The target is the bacterial N-acetyltransferase GCN5.

Target sequence: MLAAFDAEERPVGTVQLITSQPENQPHRADVAKLLVHQNVRRQGIAQALMSELERIARRERKTVLVLDTATGSGAEQFYARSGWEKVGEIPRYALMPDGEMTATSLFYKFLP

Starting minibinder sequence: NHNIRLKKLSVDNLDLSSMSKENLKELLLFAAQQAEPDYPSGKIYGYKDFESLLSPETLKEYRKVVNDKNVTKKTLKKAIKKQKKKAKKQQ

In silico complex, binder last:
Amino acid sequence: MLAAFDAEERPVGTVQLITSQPENQPHRADVAKLLVHQNVRRQGIAQALMSELERIARRERKTVLVLDTATGSGAEQFYARSGWEKVGEIPRYALMPDGEMTATSLFYKFLP
Amino acid sequence: NHNIRLKKLSVDNLDLSSMSKENLKELLLFAAQQAEPDYPSGKIYGYKDFESLLSPETLKEYRKVVNDKNVTKKTLKKAIKKQKKKAKKQQ
């Protein structure tokens, strides 16, 4: 888990790199749980978290990153602008915390 | 403003003893979210919105800890460690 802290050591964002994958997929990692505090939005924190996560992924010899996000969320535009490619949408893919199903948009990114 | 530091969140990489109670409560919220199922989230969330990413059971546990008027840094640090251990087992 990677976290961002402000000058007062307040945690303001987080993201995960999931490196444990099936044996035939040692080159792949998942990106999950990108969260940034509302009070620090538009300061490039999500981009900084993702850039550092990609650096970690390259160090771990991951060349393909995959993520999913709720379809219709603002995060889709963020990932598209960050060089991620959208594969498609899967209806009823995941549960929200309230138990309702949601469609999920799948993205991937190649790392050099 | 880019006064933001990026850290790997682990007991070994983070000096919890220098953190205030309020910052430990916020860190506990993040740790609890990281131990939950990977709910699809596409939003940048405010502090209260992060609670909406917890299951009802986890939210109840979180609130019991952070709303205890007698809560200590020691209690908060123990709760954070528990959530980080739980998150590792799910990965």

All structures and binding effects here are computed rather than measured, and may be mistaken.

## Variant 1: Leu6Val

With Leu6Val, the binder is predicted to bind as before, so the starting design remains our reference. Leu6, on the binder's strand, lies against target Ala4, Ala48, Leu49 and Glu52. Valine keeps all of these and adds target Leu2. It is shorter, but still hydrophobic and comfortable in a strand, which probably makes for an even exchange.

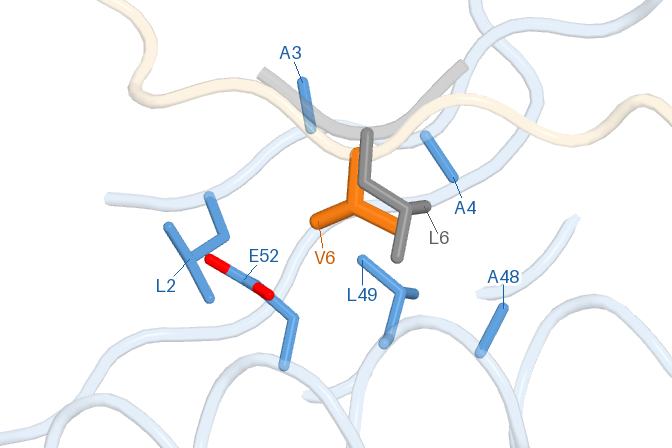
Leu6Val among target Leu2, Ala4, Ala48, Leu49 and Glu52, with the old side chain gray, the new one orange and target residues blue. In every panel, a dashed line is a polar contact in that particular model; the text goes by what most predictions agree on, which may be fewer bonds.

## Variant 2: Lys8Gln

Carrying Lys8Gln, the modelled complex appears about as stable as the reference, and the mutation is not kept. This strand lysine only grazes target Met1 and Leu2. Glutamine does likewise and also brushes target Ile56 and Arg59. Neither side chain is really engaged, so the positive charge seems to matter little.

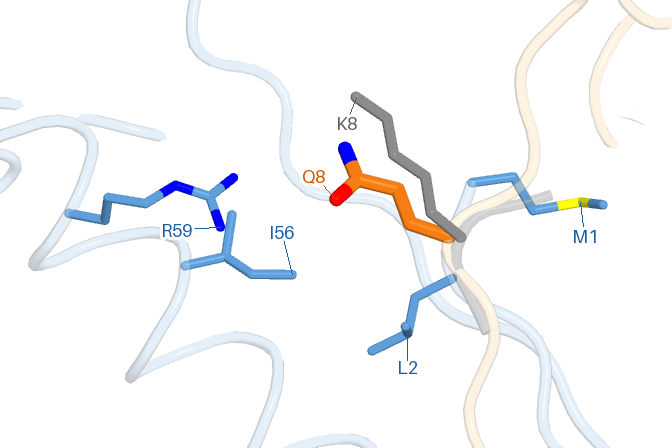
Lys8Gln beside target Met1, Leu2, Ile56 and Arg59.

## Variant 3: Tyr47Ile

The predicted affinity of Tyr47Ile is much the same as that of the reference, which stands. In the binder's long loop, Tyr47 rests on target His37 and hydrogen-bonds to it through the backbone. Isoleucine merely skims target Leu35 and Gln38. Binder Ile44 and Tyr45 let go of target Val36 while binder Lys48 meets target Gln38, suggesting a loop that can settle in several ways.

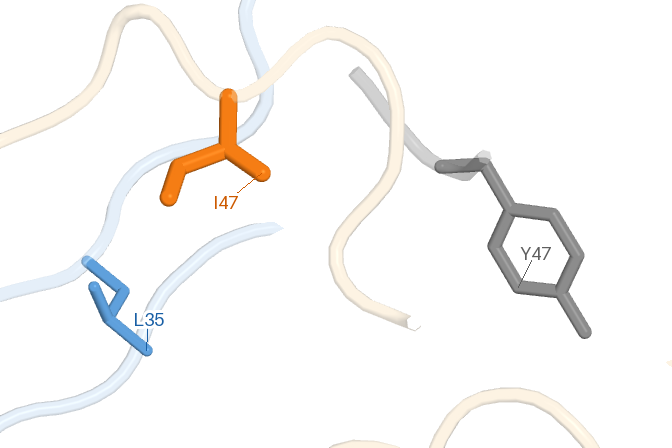
Tyr47Ile near target Leu35, with the old binder superposed on the new pose.

## Variant 4: Phe50Ser

Given Phe50Ser, the binder is expected to engage the target about as readily as before, leaving the reference unchanged. The ring of this loop residue covers target Leu35, Val36 and His37, whereas the small, polar serine makes no lasting contact. Binder Ile44 picks up target Leu34 and Ala75, which may compensate, or the ring may simply contribute little.

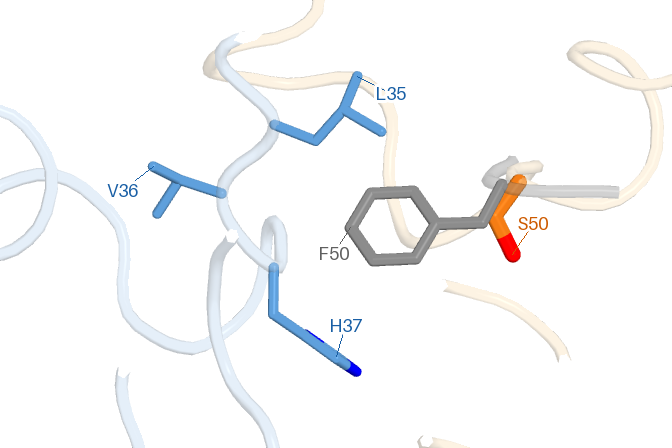
Phe50Ser with target Leu35, Val36 and His37.

## Variant 5: Ile44Val/Tyr47Arg

With Ile44Val/Tyr47Arg, the computed complex looks about as stable as the reference, and neither mutation is retained. Loop position 44 trades target Val36 and Arg41 for Leu35, and the new arginine keeps only a light touch on target His37. Elsewhere, binder Lys7 forms a salt bridge with target Glu9, and binder Glu26 a hydrogen bond with target His37. Polar gains may offset lost packing.

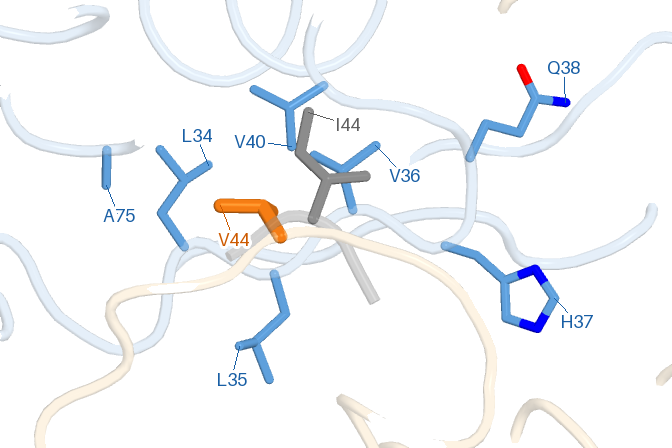
The Ile44Val site with target Leu34, Leu35, Val36, His37 and Gln38.

## Variant 6: Gln91Ala

The Gln91Ala variant seems to match the reference in predicted affinity and does not replace it. The binder's last residue just reaches target Gln16, and alanine has no stable contact at all. Chain ends are often mobile, so such a glancing interaction is probably worth little.

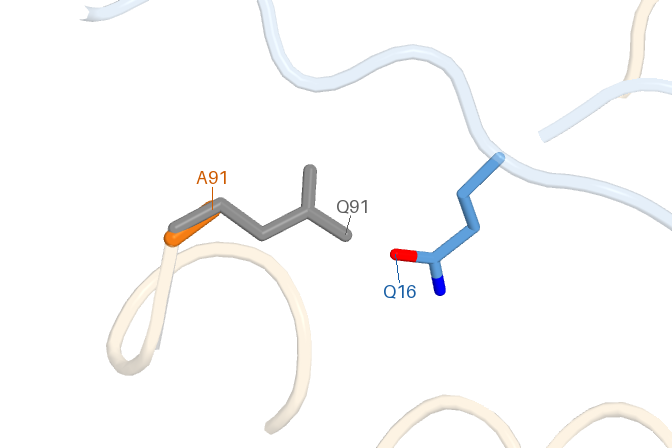
Gln91Ala and target Gln16.

## Variant 7: Gln34Met

Bearing Gln34Met, the binder is predicted to bind much as before, and glutamine stays. From the binder's first helix, Gln34 fits against target Met1, Thr14, Gln16 and Lys33, its amide hydrogen-bonded to Gln16. Methionine retains only the packing with target Met1 and a backbone hydrogen bond to target Lys33. Binder Ile44 gains target Leu34, Ala75 and Tyr79, but the contacts do not clearly explain why so much loss is tolerated.

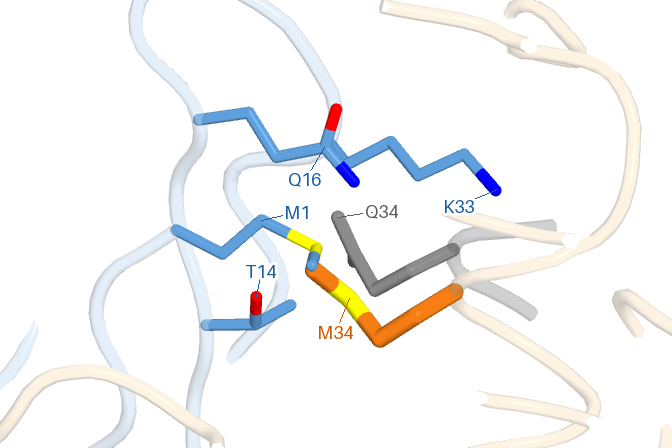
Gln34Met among target Met1, Thr14, Gln16 and Lys33.

## Variant 8: Phe50Leu

Carrying Phe50Leu, the modelled complex appears more stable, and this variant becomes the reference. Leucine gives up the ring's packing across target Leu35, Val36 and His37, and only grazes Leu35. Meanwhile binder Met19, Lys43 and Ile44 settle against target Phe5, Thr69 and Leu35 respectively, and binder Asp38 moves away from the like charge of target Asp68, though some other packing is lost. The benefit looks indirect: a medium-sized hydrophobic residue may seat the loop in a way that neither phenylalanine nor serine does.

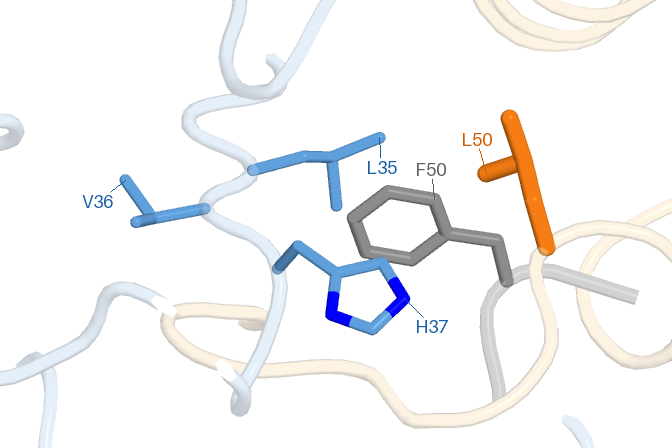
Phe50Leu with target Leu35, Val36 and His37.

## Variant 9: Leu6Met

The predicted affinity of Leu6Met is lower than the reference's, so it is dropped. Methionine still touches target Ala4 and Ala48 but loses Leu49 and Glu52, and the salt bridge from binder Arg5 to target Glu9 also goes. Since valine is tolerated here, this patch seems to prefer a branched side chain to a long, flexible one.

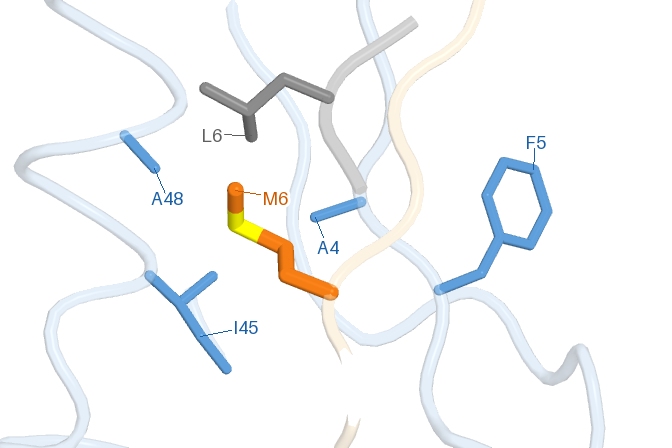
Leu6Met near target Ala4, Phe5, Ile45 and Ala48, with the old binder superposed on the new pose.

## Variant 10: Pro40Met/Lys43Trp

With Pro40Met/Lys43Trp, the binder is expected to bind far less readily, and the pair is discarded. In the reference loop, Pro40 lightly touches target Ala94 and Leu95, while Lys43 lies along target Thr69 and Ala70. The variant cannot be placed reliably on the target, so it has no contacts to interpret. Losing proline's rigidity or adding a bulky indole could each upset the loop, and this variant cannot separate the two.

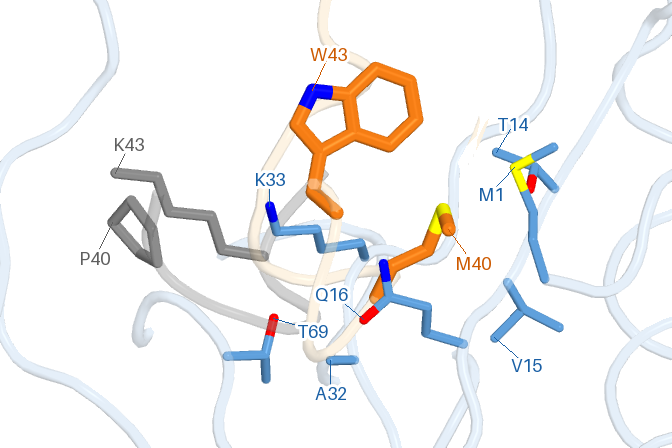
Pro40Met/Lys43Trp overlaid on the reference pose, with target Met1, Thr14, Gln16, Lys33 and Thr69.

## Variant 11: Ile4Lys

The complex carrying Ile4Lys is computed to be far less stable, so the reference holds. Just before the binder's strand, Ile4 nestles against target Phe5, Asp6 and Ile45. With lysine, no dependable binding arrangement emerges. The likely difficulty is a charge in a largely hydrophobic site, right beside the backbone pairing between binder and target strands.

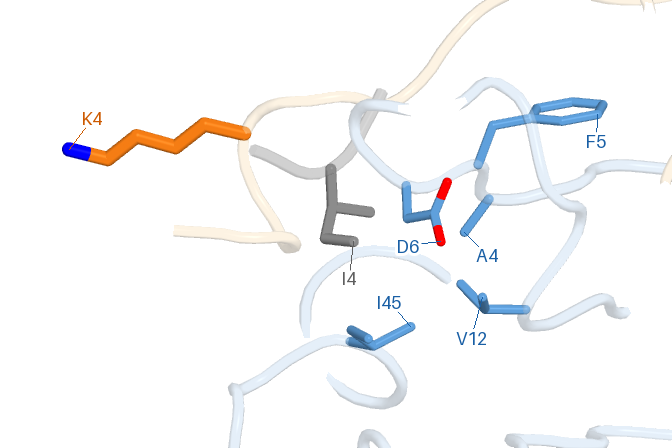
Ile4Lys overlaid on the reference pose, with target Ala4, Phe5, Asp6, Val12 and Ile45.

## Variant 12: Arg5Lys

Arg5Lys has a lower predicted affinity than the reference and is set aside. Lysine preserves the strand's backbone hydrogen bond to target Phe5 but loses the salt bridge to target Glu9, and binder Met19 slips off target Phe5. Arginine's longer reach may help, although the bridge is unlikely to be the whole story, since Phe50Ser loses it without penalty.

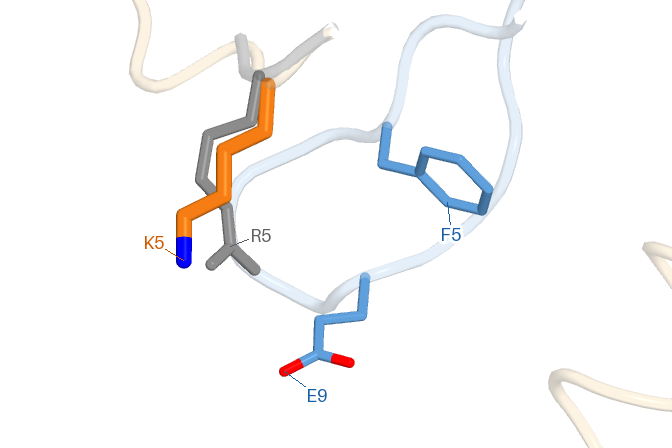
Arg5Lys beside target Phe5 and Glu9.

## Variant 13: Pro40Val

Given Pro40Val, the binder is predicted to bind much less readily, and proline stays. Again the binder finds no well-defined position on the target. Proline's faint contacts with target Ala94 and Leu95 hardly account for this, so its ring probably matters by constraining the loop's backbone. Losing it could also be enough to explain Pro40Met/Lys43Trp.

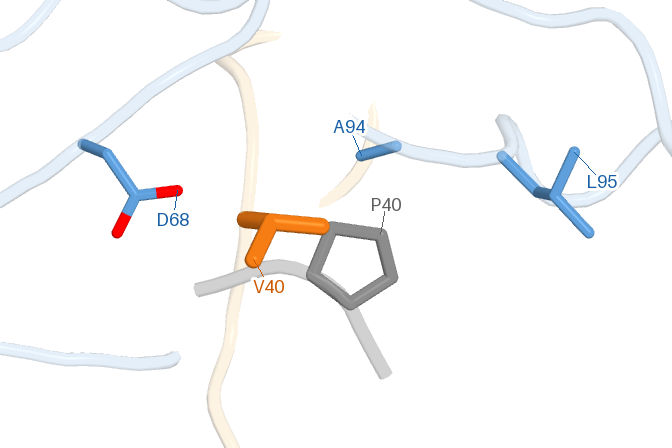
Pro40Val overlaid on the reference pose, with target Asp68, Ala94 and Leu95.

## Variant 14: Lys84Leu

Carrying Lys84Leu, the modelled complex appears far more stable, and the mutation joins Phe50Leu in the reference. Lys84, on the binder's third helix, has no persistent partner on the target, whereas leucine sits against target Met1. A nonpolar side chain suits methionine, and burying the two together plausibly supplies the gain. It comes despite the loss of the salt bridge between binder Arg5 and target Glu9.

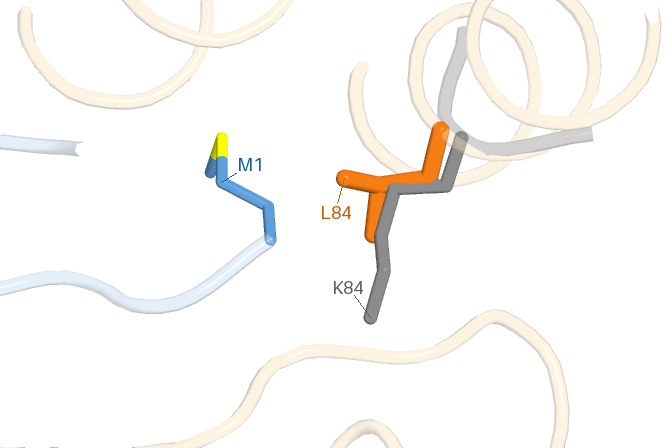
Lys84Leu and target Met1.

## Variant 15: Asn23Asp

For Asn23Asp, the computed affinity falls below the reference's, so asparagine is kept. From the binder's first helix, Asn23 hydrogen-bonds to the backbone of target Glu8 and Glu9 and leans on Glu9 and Arg10. Aspartate keeps only the contact with target Arg10. Its carboxylate cannot donate hydrogen bonds as the amide does, and it brings negative charge toward two glutamates, both likely costs.

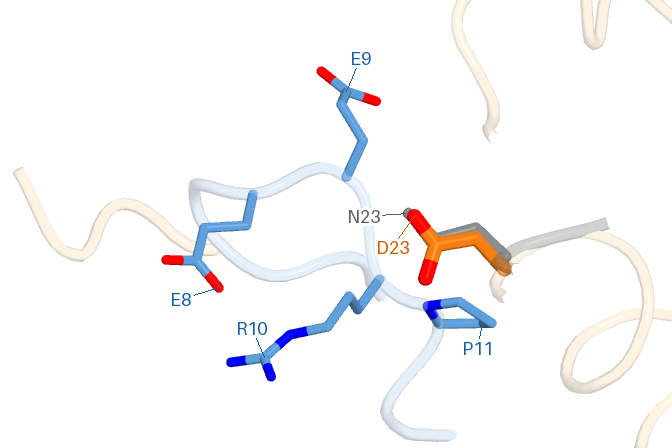
Asn23Asp beside target Glu8, Glu9, Arg10 and Pro11.

## Variant 16: Leu6Val/Gln33Ala

With Leu6Val/Gln33Ala, the binder is expected to bind more readily, and both mutations enter the reference. Valine again adds target Leu2 to leucine's contacts. In the first helix, Ala33 only skims target Lys33 and Leu35, where glutamine has a backbone hydrogen bond and packing. Binder Phe30 now reaches target Leu35, and binder Ile4 reaches target Ala48. Leu6Val alone is neutral in the starting design, but the background has changed and Gln33Ala is not tested alone, so the credit belongs to the pair.

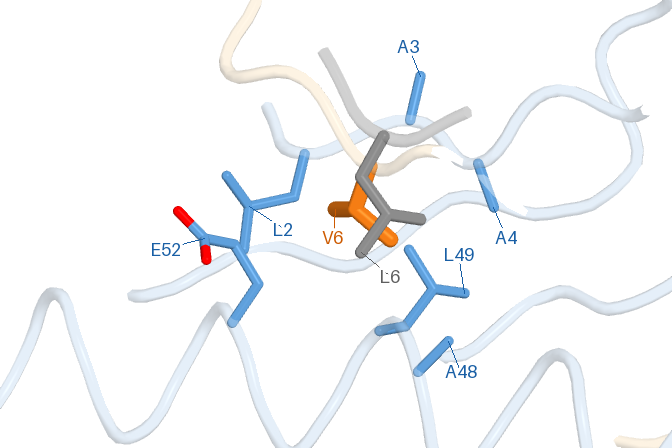
The Leu6Val site with target Leu2, Ala4, Ala48, Leu49 and Glu52.

## Variant 17: Ala87Ile

The Ala87Ile complex is predicted to be about as stable as the reference, which stays in place. Ala87, on the third helix, just brushes target Gln16, while isoleucine lies against target Met1. Binder Leu84 already contacts that methionine, so another hydrophobic neighbour may have little to add.

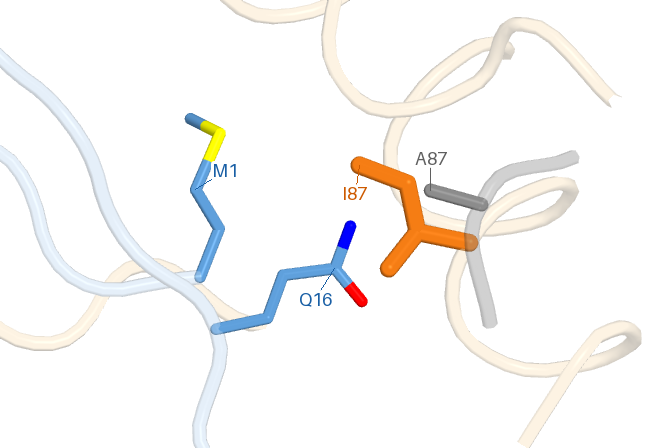
Ala87Ile with target Met1 and Gln16.

## Variant 18: Asp38Gly

The modelled affinity of Asp38Gly is about level with the reference's, and the mutation is not adopted. This loop aspartate has no settled contact with the target, and glycine only grazes target Leu95. Its earlier approach to target Asp68 is already gone, so there is presumably little repulsion left to relieve.

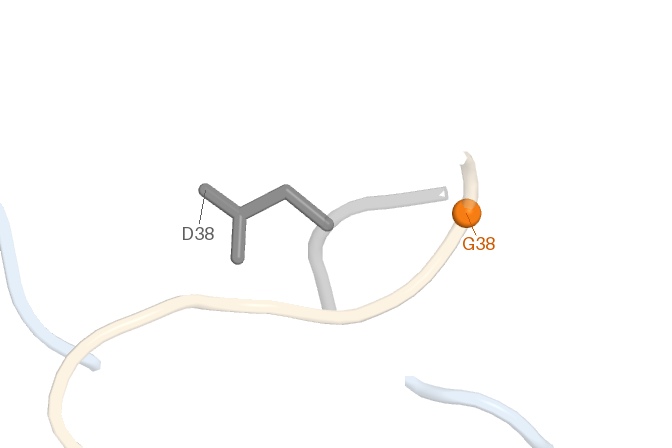
Asp38Gly with the old binder superposed on the new pose and no target residue near enough to draw.

## What the predictions favor

The best design overall is variant 16, carrying Leu6Val/Gln33Ala/Phe50Leu/Lys84Leu. It is predicted to bind far better than the start, with a confidently modelled interface.

Final sequence: NHNIRVKKLSVDNLDLSSMSKENLKELLLFAAAQAEPDYPSGKIYGYKDLESLLSPETLKEYRKVVNDKNVTKKTLKKAIKKQLKKAKKQQ

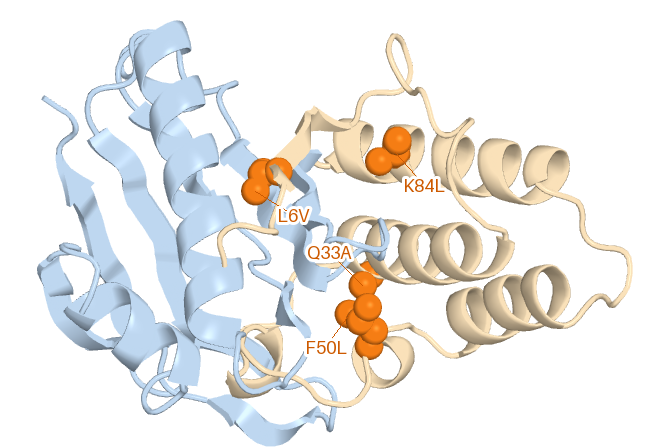
The whole final complex, with the target pale blue, the binder pale orange and side chains that differ from the start as orange spheres.

The predictions favor a binder strand whose residues 5, 7 and 9 pair through the backbone with target Phe5, Ala3 and Met1. Around that pairing they prefer hydrophobic isoleucine at binder position 4, arginine over lysine at 5, and branched valine or leucine at 6, facing target Ala48 and Leu49.

On the binder's first helix, they favor an amide at 23 to hydrogen-bond with the backbone of target Glu8 and Glu9. Binder Phe30 covers target Pro11 through Thr14, though it is never varied, and binder Gln34 is well connected yet tolerates methionine. On the third helix, leucine at 84 against target Met1 gives the standout predicted gain. The long loop does best with proline at 40 and leucine at 50, apparently for shape more than contact, while positions 38, 44 and 47 accept the substitutions tried.

Above all, the predictions argue against lysine at binder position 4 and against replacing Pro40, and less strongly against lysine at 5, methionine at 6 and aspartate at 23.